# Docking two helices onto a greasy strip with charged edges

The target here is the GTP-binding protein HSR1-related protein from *Mahella*. The site poses a mixed problem. A helix offers a narrow hydrophobic strip, but a positive charge sits at each end of it, and the neighbouring loops carry acids and exposed backbone. A binder has to bury grease in the middle without leaving charges unanswered at the rim. Nothing about binding below was measured; every structure and every effect is a computed prediction.

Target sequence: MVMKTCVLIGKPNVGKTLLLLNLAKFLGNKTIKLHFINADGNSMAKVYDIEVAKHYLCNRQPFSTMGIQWARINVGRQYIELVDTTGLTNDMPEAIDLRSAMAQTIIFIKNASILLHVVDASALSSQTLPIDDIDTVLSDTFGRNDNYLMLVNKIDMMDRTDGLSNKVTQAFNVSDDKIIYVSALNKTGFNGIINRINE

Starting binder, an 82-residue minibinder: MSLSEIIKEEFEEASEAIRELYDDFREQGNTNSRAAIKVLAKQFYGSYLRDDEISDELKEEIKEIFKDILEEFEEEEEEEEE

On the target, the strip is M102, A103, I106 and I107, with R99 at one end and K110 at the other. A second patch, V137, T141 and F142, lies alongside. The binder covers the first mainly with helix 1 and both with helix 2. Each candidate below was built on the best design so far.

## The middle of helix 1 and its neighbours on helix 2

The first candidate combined A17Y and I37E. In the starting binder, A17 on helix 1 packed against the target's K110, and I37 on helix 2 against its T141. The double variant's affinity for the target was estimated to be much lower than that of the starting design, which stayed the best so far. The model gave no reliable placement for either new side chain. A likely reason is that a bulky ring and a buried charge both suit a close, greasy contact poorly.

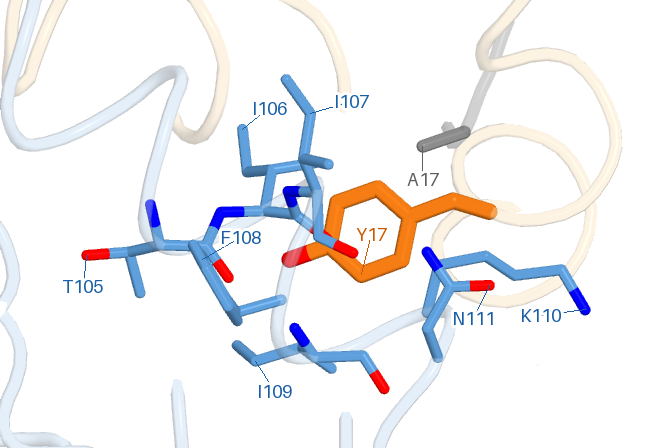
Close-up of A17Y near the target's I106, I107 and K110, laid onto the earlier design's pose, with the old side chain gray, the new one orange and target residues blue. These views use one predicted model apiece and draw its polar contacts as dashes; some don't hold up in repeat predictions, and the text doesn't count them.

Next came E10N with F25W. On helix 1, E10 made a salt bridge to the target's R99 and touched A103, while F25 packed on T141 and F142. For this pair, binding to the target was predicted to be much lower, and it was dropped. No trustworthy pose emerged. Asparagine has no charge to offer R99, which may be part of the problem.

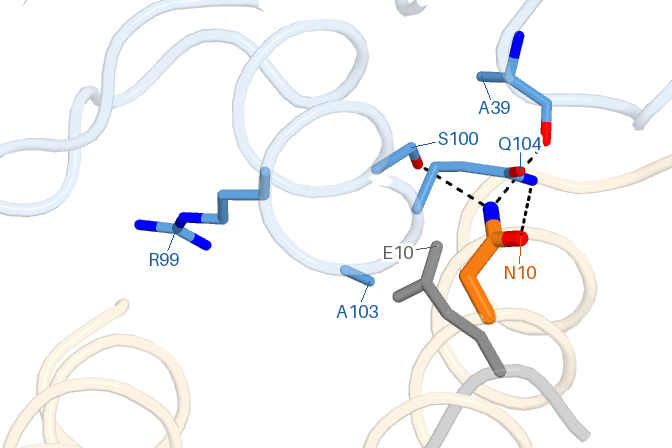
Close-up of E10N beside the target's R99, S100 and A103.

A17M and I54L were tried together. A17 still sat against the target's K110, and I54, in the loop after helix 2, only grazed R99. Swapping in both was predicted to leave the binder much weaker, so the starting design stood. The interface again could not be placed with confidence. Methionine is far longer than alanine, so crowding at 17 is plausible, though I54L was not tested alone.

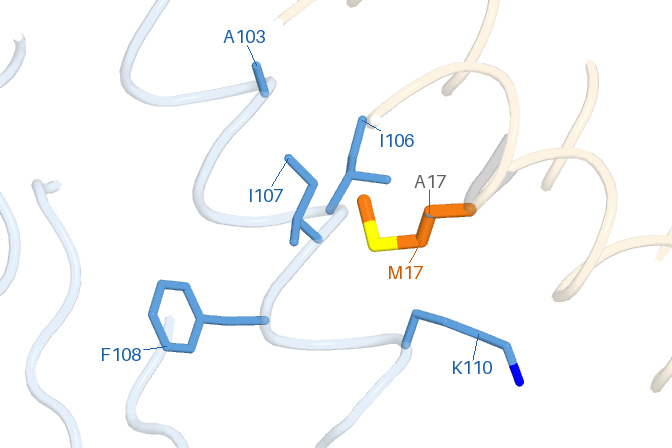
Close-up of A17M near the target's I106, I107 and K110, laid onto the earlier design's pose.

A triple candidate on helix 2 carried A36L, V39L and S47D. A36 packed on the target's D140 and T141 and made a backbone hydrogen bond to T141; V39 packed on V137; S47 touched L98 and R99. Together the substitutions appeared strongly detrimental to predicted binding and were not kept. With no dependable pose, the contacts cannot say which one did the harm. Extra bulk at 36 and 39 is one suspect.

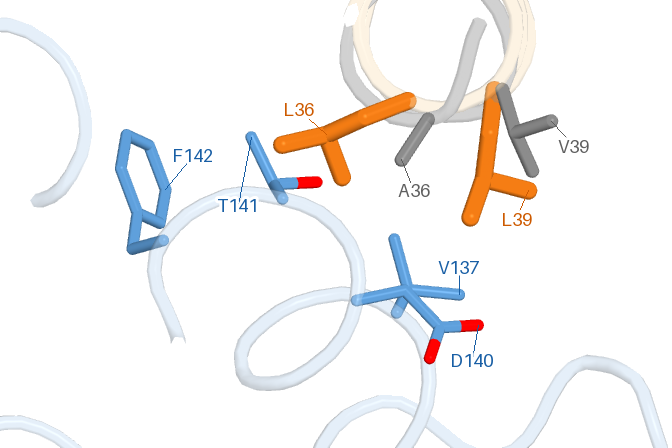
Close-up of A36L and V39L by the target's V137, D140, T141 and F142, laid onto the earlier design's pose.

## The I107 contact and the far rim

E13L was paired with R50I. E13 on helix 1 packed on the target's I107, and R50 at the end of helix 2 brushed A95 and L98. For binding to the target, the pair was predicted to be highly detrimental, and it went no further. L13 still packed on I107, but elsewhere I7 lost R99, A17 traded K110 for I106, and A36 lost its backbone hydrogen bond to T141. A leucine matched to an isoleucine did not make up for those losses in the model.

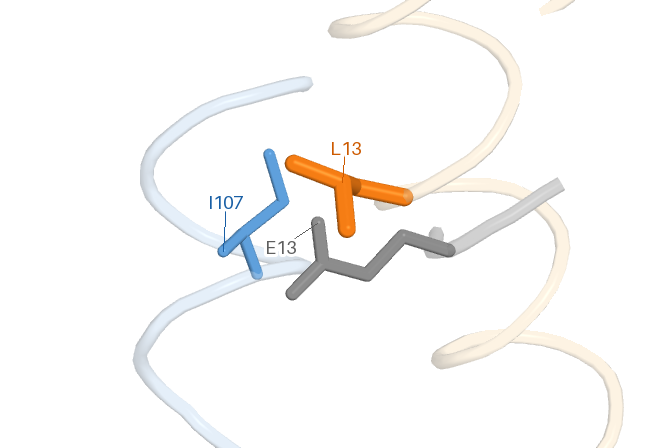
Close-up of E13L against the target's I107.

E13V then appeared alongside Q43Y. E13 was still the I107 contact, and Q43's side chain hydrogen-bonded to the backbone of the target's D132. The variant's affinity was estimated to be far below that of the best design so far, which remained unchanged. Neither new residue had a reliable position, so the contacts offer no explanation.

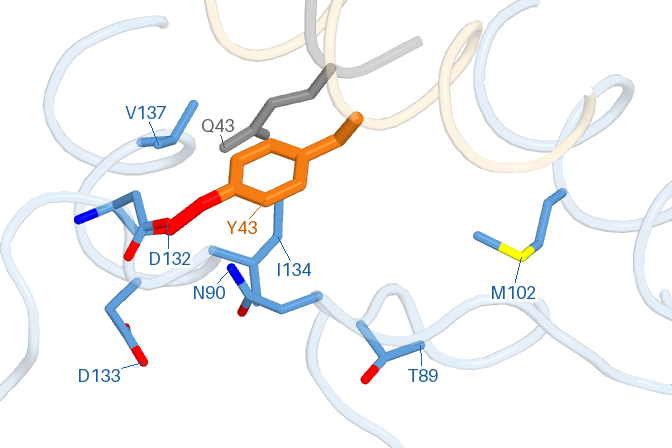
Close-up of Q43Y near the target's T89, D132 and I134.

L21Y and N32L followed. L21 on helix 1 packed on the target's K110 and F142, and N32, early in helix 2, packed on R144. For this candidate, binding was predicted to be lower, though not drastically, and it was rejected. Y21 kept both old contacts, added I109, and hydrogen-bonded to the backbone of I106 and K110; L32 stayed on R144. Meanwhile A17 and E20 both lost K110, and S47 lost L98. The local gains may not have paid for the contacts lost nearby.

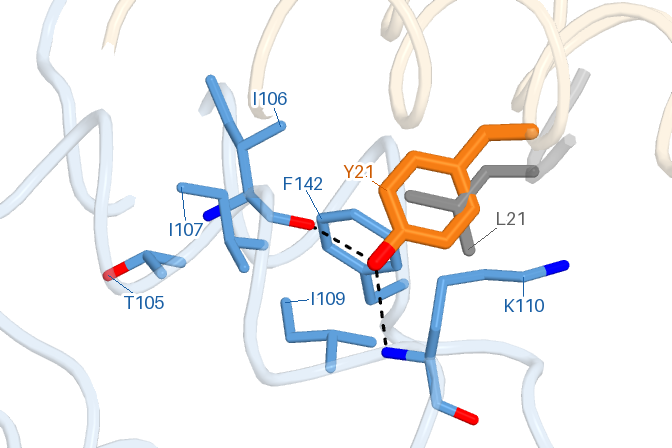
Close-up of L21Y near the target's I106, I109, K110 and F142.

## The K110 flank and the R99 corner

E20W and D51S came as a pair. E20 on helix 1 lay against the target's K110. D51, in the loop after helix 2, packed on A95 and made a salt bridge to R99. Swapping in both was predicted to leave the binder a stronger one, and the pair was carried forward. W20 still covered K110, S51 hydrogen-bonded to D97 and R99, E10 now hydrogen-bonded to S100, and E53 formed a salt bridge with R99. A neutral serine probably sits more easily beside acidic D97 than an aspartate does, but the pair was never separated.

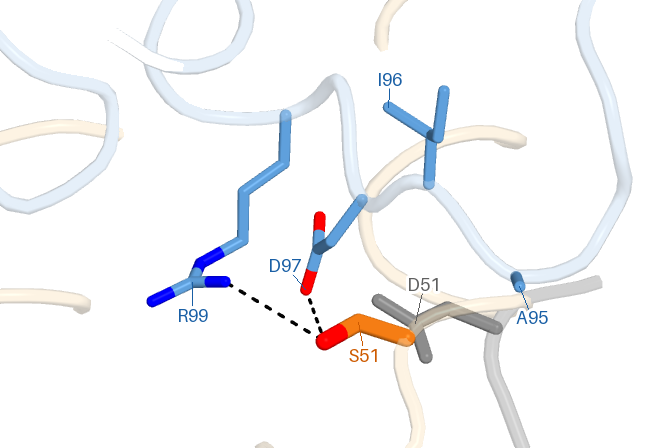
Close-up of D51S near the target's A95, D97 and R99.

On that new base, helix 2 received A36G, Q43R and F44L. A36 packed on the target's D140 and T141, Q43 held the backbone of D132, and F44 filled the strip at M102, A103 and I106. The three appeared beneficial to predicted binding and became the best design so far. R43 hydrogen-bonded to the backbone of both T89 and D132 and packed on I134. L44 kept all of F44's contacts, while G36 made only slight ones. The longer, polar arginine is a reasonable source of the gain, but the three were not tested apart.

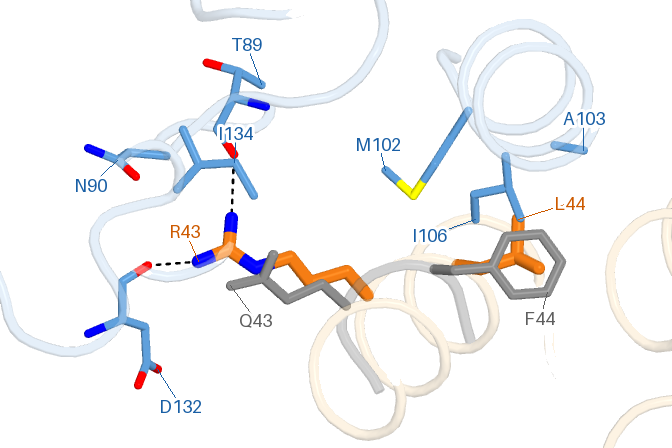
Close-up of Q43R and F44L near the target's T89, D132, M102, A103 and I106.

E13F, R50L and E53R were next. E13 packed on the target's I107, R50 skimmed M92, and E53 bridged to R99 despite lying close to acidic D97. For binding to the target, the trio was predicted to be detrimental, and the previous design was retained. F13 had only a light touch on I107 and L50 had no steady partner. R53 paired with D40 but now sat near R99, where like charges would be expected to repel.

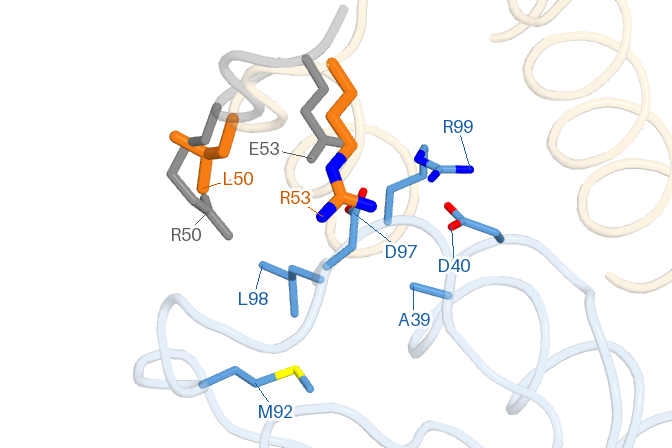
Close-up of E53R and R50L near the target's D40, M92, D97 and R99.

## The hydrophobic strip and the S100 edge

A17V, L40E and L44R were combined. A17 now packed on the target's I106, I107 and K110; L40 on V137 and F142; L44 on M102, A103 and I106. This variant's affinity was estimated to be much lower than that of the best design so far, and it was discarded. It had no reliable pose. Placing two charges where leucines had been buried is the likeliest cause.

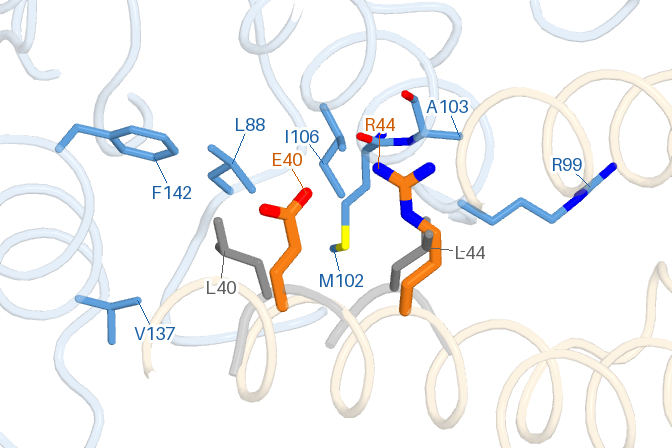
Close-up of L44R and L40E near the target's M102, I106, V137 and F142, laid onto the earlier design's pose.

I6E and E10F changed the start of helix 1. I6 packed on the target's D40, and E10 hydrogen-bonded to S100 and touched A103. For this pair, binding was predicted to be much lower, so it was left out. E6 scarcely met D40, as expected of two acids. F10 gained R99, Q104 and I107 but gave up the S100 hydrogen bond, and R43 and S51 lost hydrogen bonds to T89 and D97.

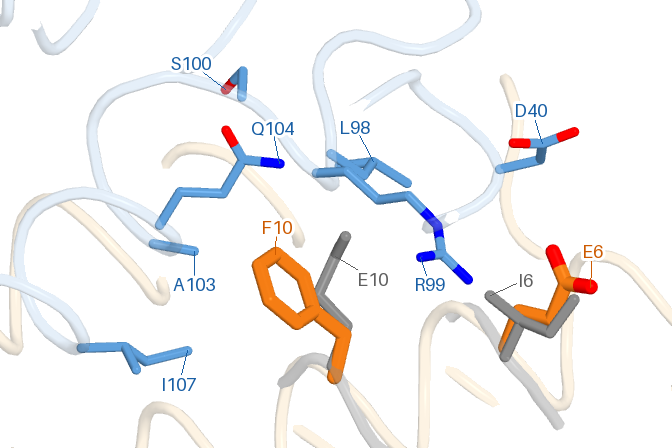
Close-up of E10F and I6E near the target's D40, R99, S100 and A103.

A14G and A17H tested the two alanines of helix 1. A14 packed on the target's A103 and I107, and A17 on I106, I107 and K110. Swapping in both was predicted to leave a much weaker binder, and neither was kept. The model found no firm placement. Glycine gives up a small hydrophobic contact and tends to loosen a helix, while histidine is bulkier and more polar than alanine.

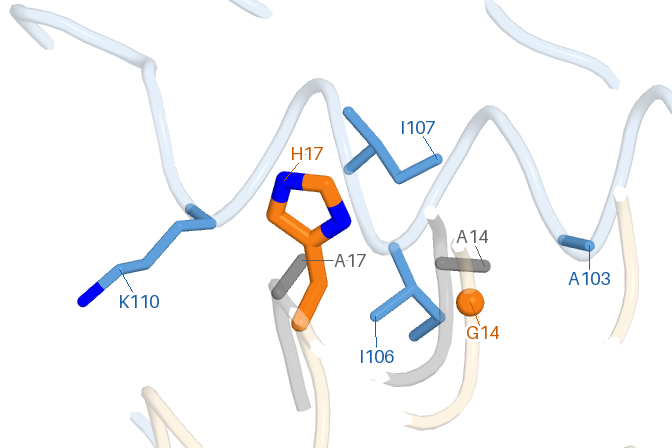
Close-up of A17H and A14G near the target's A103, I106, I107 and K110.

L44R returned, this time with E13R and E53L. L44 filled the M102, A103 and I106 strip, E13 lay on I107, and E53 held R99. The set appeared severely detrimental to predicted binding and was abandoned. No pose could be trusted. Both candidates with L44R fared badly, which fits a charge being unwelcome on that strip, although each had other substitutions.

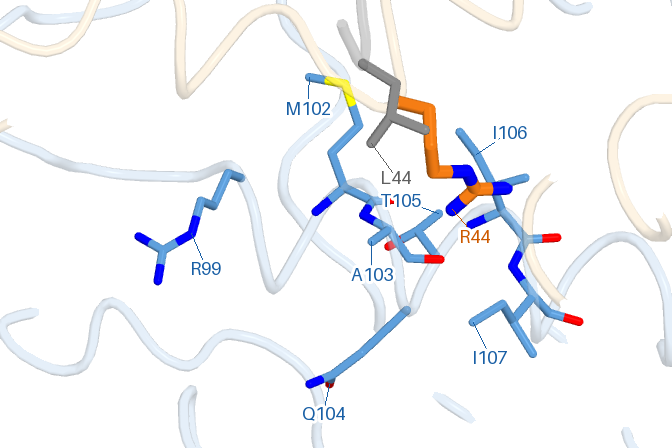
Close-up of L44R near the target's M102, A103 and I106, laid onto the earlier design's pose.

## The loops and the end of helix 2

N30R and S51P altered two binder loops. N30 just reached the target's R144, while S51 hydrogen-bonded to D97 and R99. For binding to the target, the pair was predicted to be detrimental, and the best design so far held. R30 gained hydrogen bonds to N145 and the backbone of T141, but P51 had no steady contact. Proline's side chain cannot hydrogen-bond, so the loss at 51 may have outweighed the gain at 30.

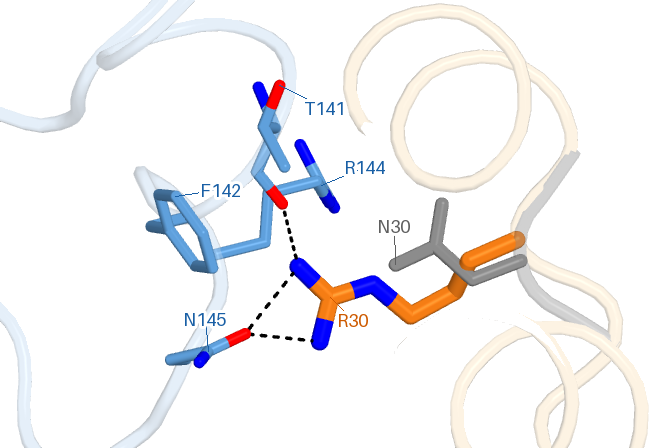
Close-up of N30R near the target's T141, R144 and N145.

V39T, S47I and E76L came together. V39 packed on the target's V137, S47 on R99 and M102, and E76 touched nothing. The variant's affinity was estimated to be much lower than that of the best design so far, and it was not adopted. T39 kept V137, and I47 even added M92 and P93. S51 lost its hydrogen bond to D97, but the contacts do not account for so large a drop.

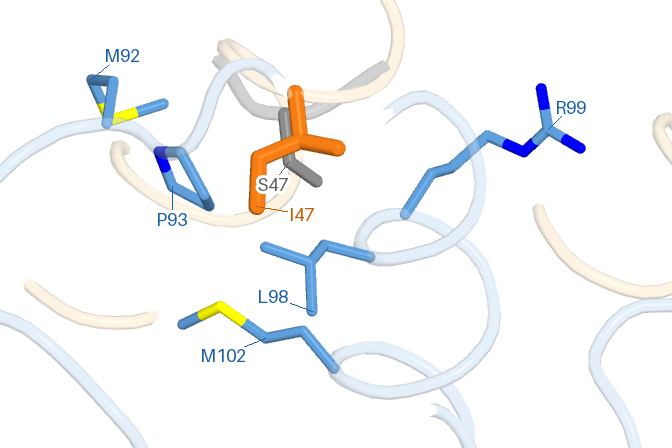
Close-up of S47I near the target's M92, P93, R99 and M102.

Finally, E10L, A14D and E53D were introduced. E10 hydrogen-bonded to the target's S100, A14 packed on A103 and I107, and E53 bridged to R99. For this trio, binding was predicted to be much lower, leaving the earlier design in place. No reliable pose resulted. Losing the polar group at 10 and burying a charge at 14 are both plausible causes.

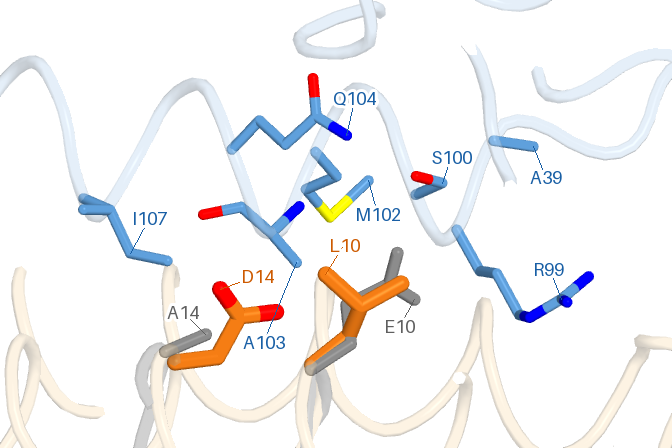
Close-up of E10L and A14D near the target's S100, A103 and I107, laid onto the earlier design's pose.

The overall best was therefore the design carrying E20W, D51S, A36G, Q43R and F44L, predicted to bind far better than the starting one.

Final binder: MSLSEIIKEEFEEASEAIRWLYDDFREQGNTNSRAGIKVLAKRLYGSYLRSDEISDELKEEIKEIFKDILEEFEEEEEEEEE

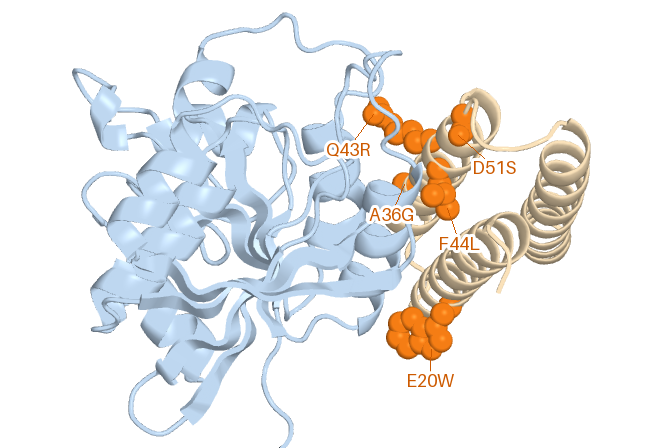
The whole final complex, with the target pale blue, the binder pale orange and the side chains that differ from the start as orange spheres.

## What this target wants from a binder

The predictions favored a small, greasy face on helix 1. Alanine at 17 outlasted tyrosine, methionine, valine and histidine, and alanine at 14 outlasted glycine and aspartate, always in combination with other changes. Leucine at 44 suited the M102, A103 and I106 strip, and hydrophobic residues at 37 and 40 suited T141, V137 and F142; every candidate that put a charge at one of these three did badly.

At the rim, they favored polar groups that match the target. Glutamate at 10 answered R99 or S100, and asparagine, phenylalanine and leucine there all came in losing sets. Glutamate at 53 served R99 better than arginine, leucine or aspartate seemed to. Arginine at 43 reached exposed backbone at T89 and D132, serine at 51 bridged D97 and R99, and tryptophan at 20 covered K110, though these three arrived in winning groups and their separate shares are unknown. Glutamate at 13 also outlasted every replacement, for reasons the contacts leave unclear.

What to avoid, on this evidence, is bulk at 17, charge on the hydrophobic strip, and trading a rim hydrogen bond for extra grease. New contacts alone were a poor guide: several candidates gained some and were still predicted to bind less well.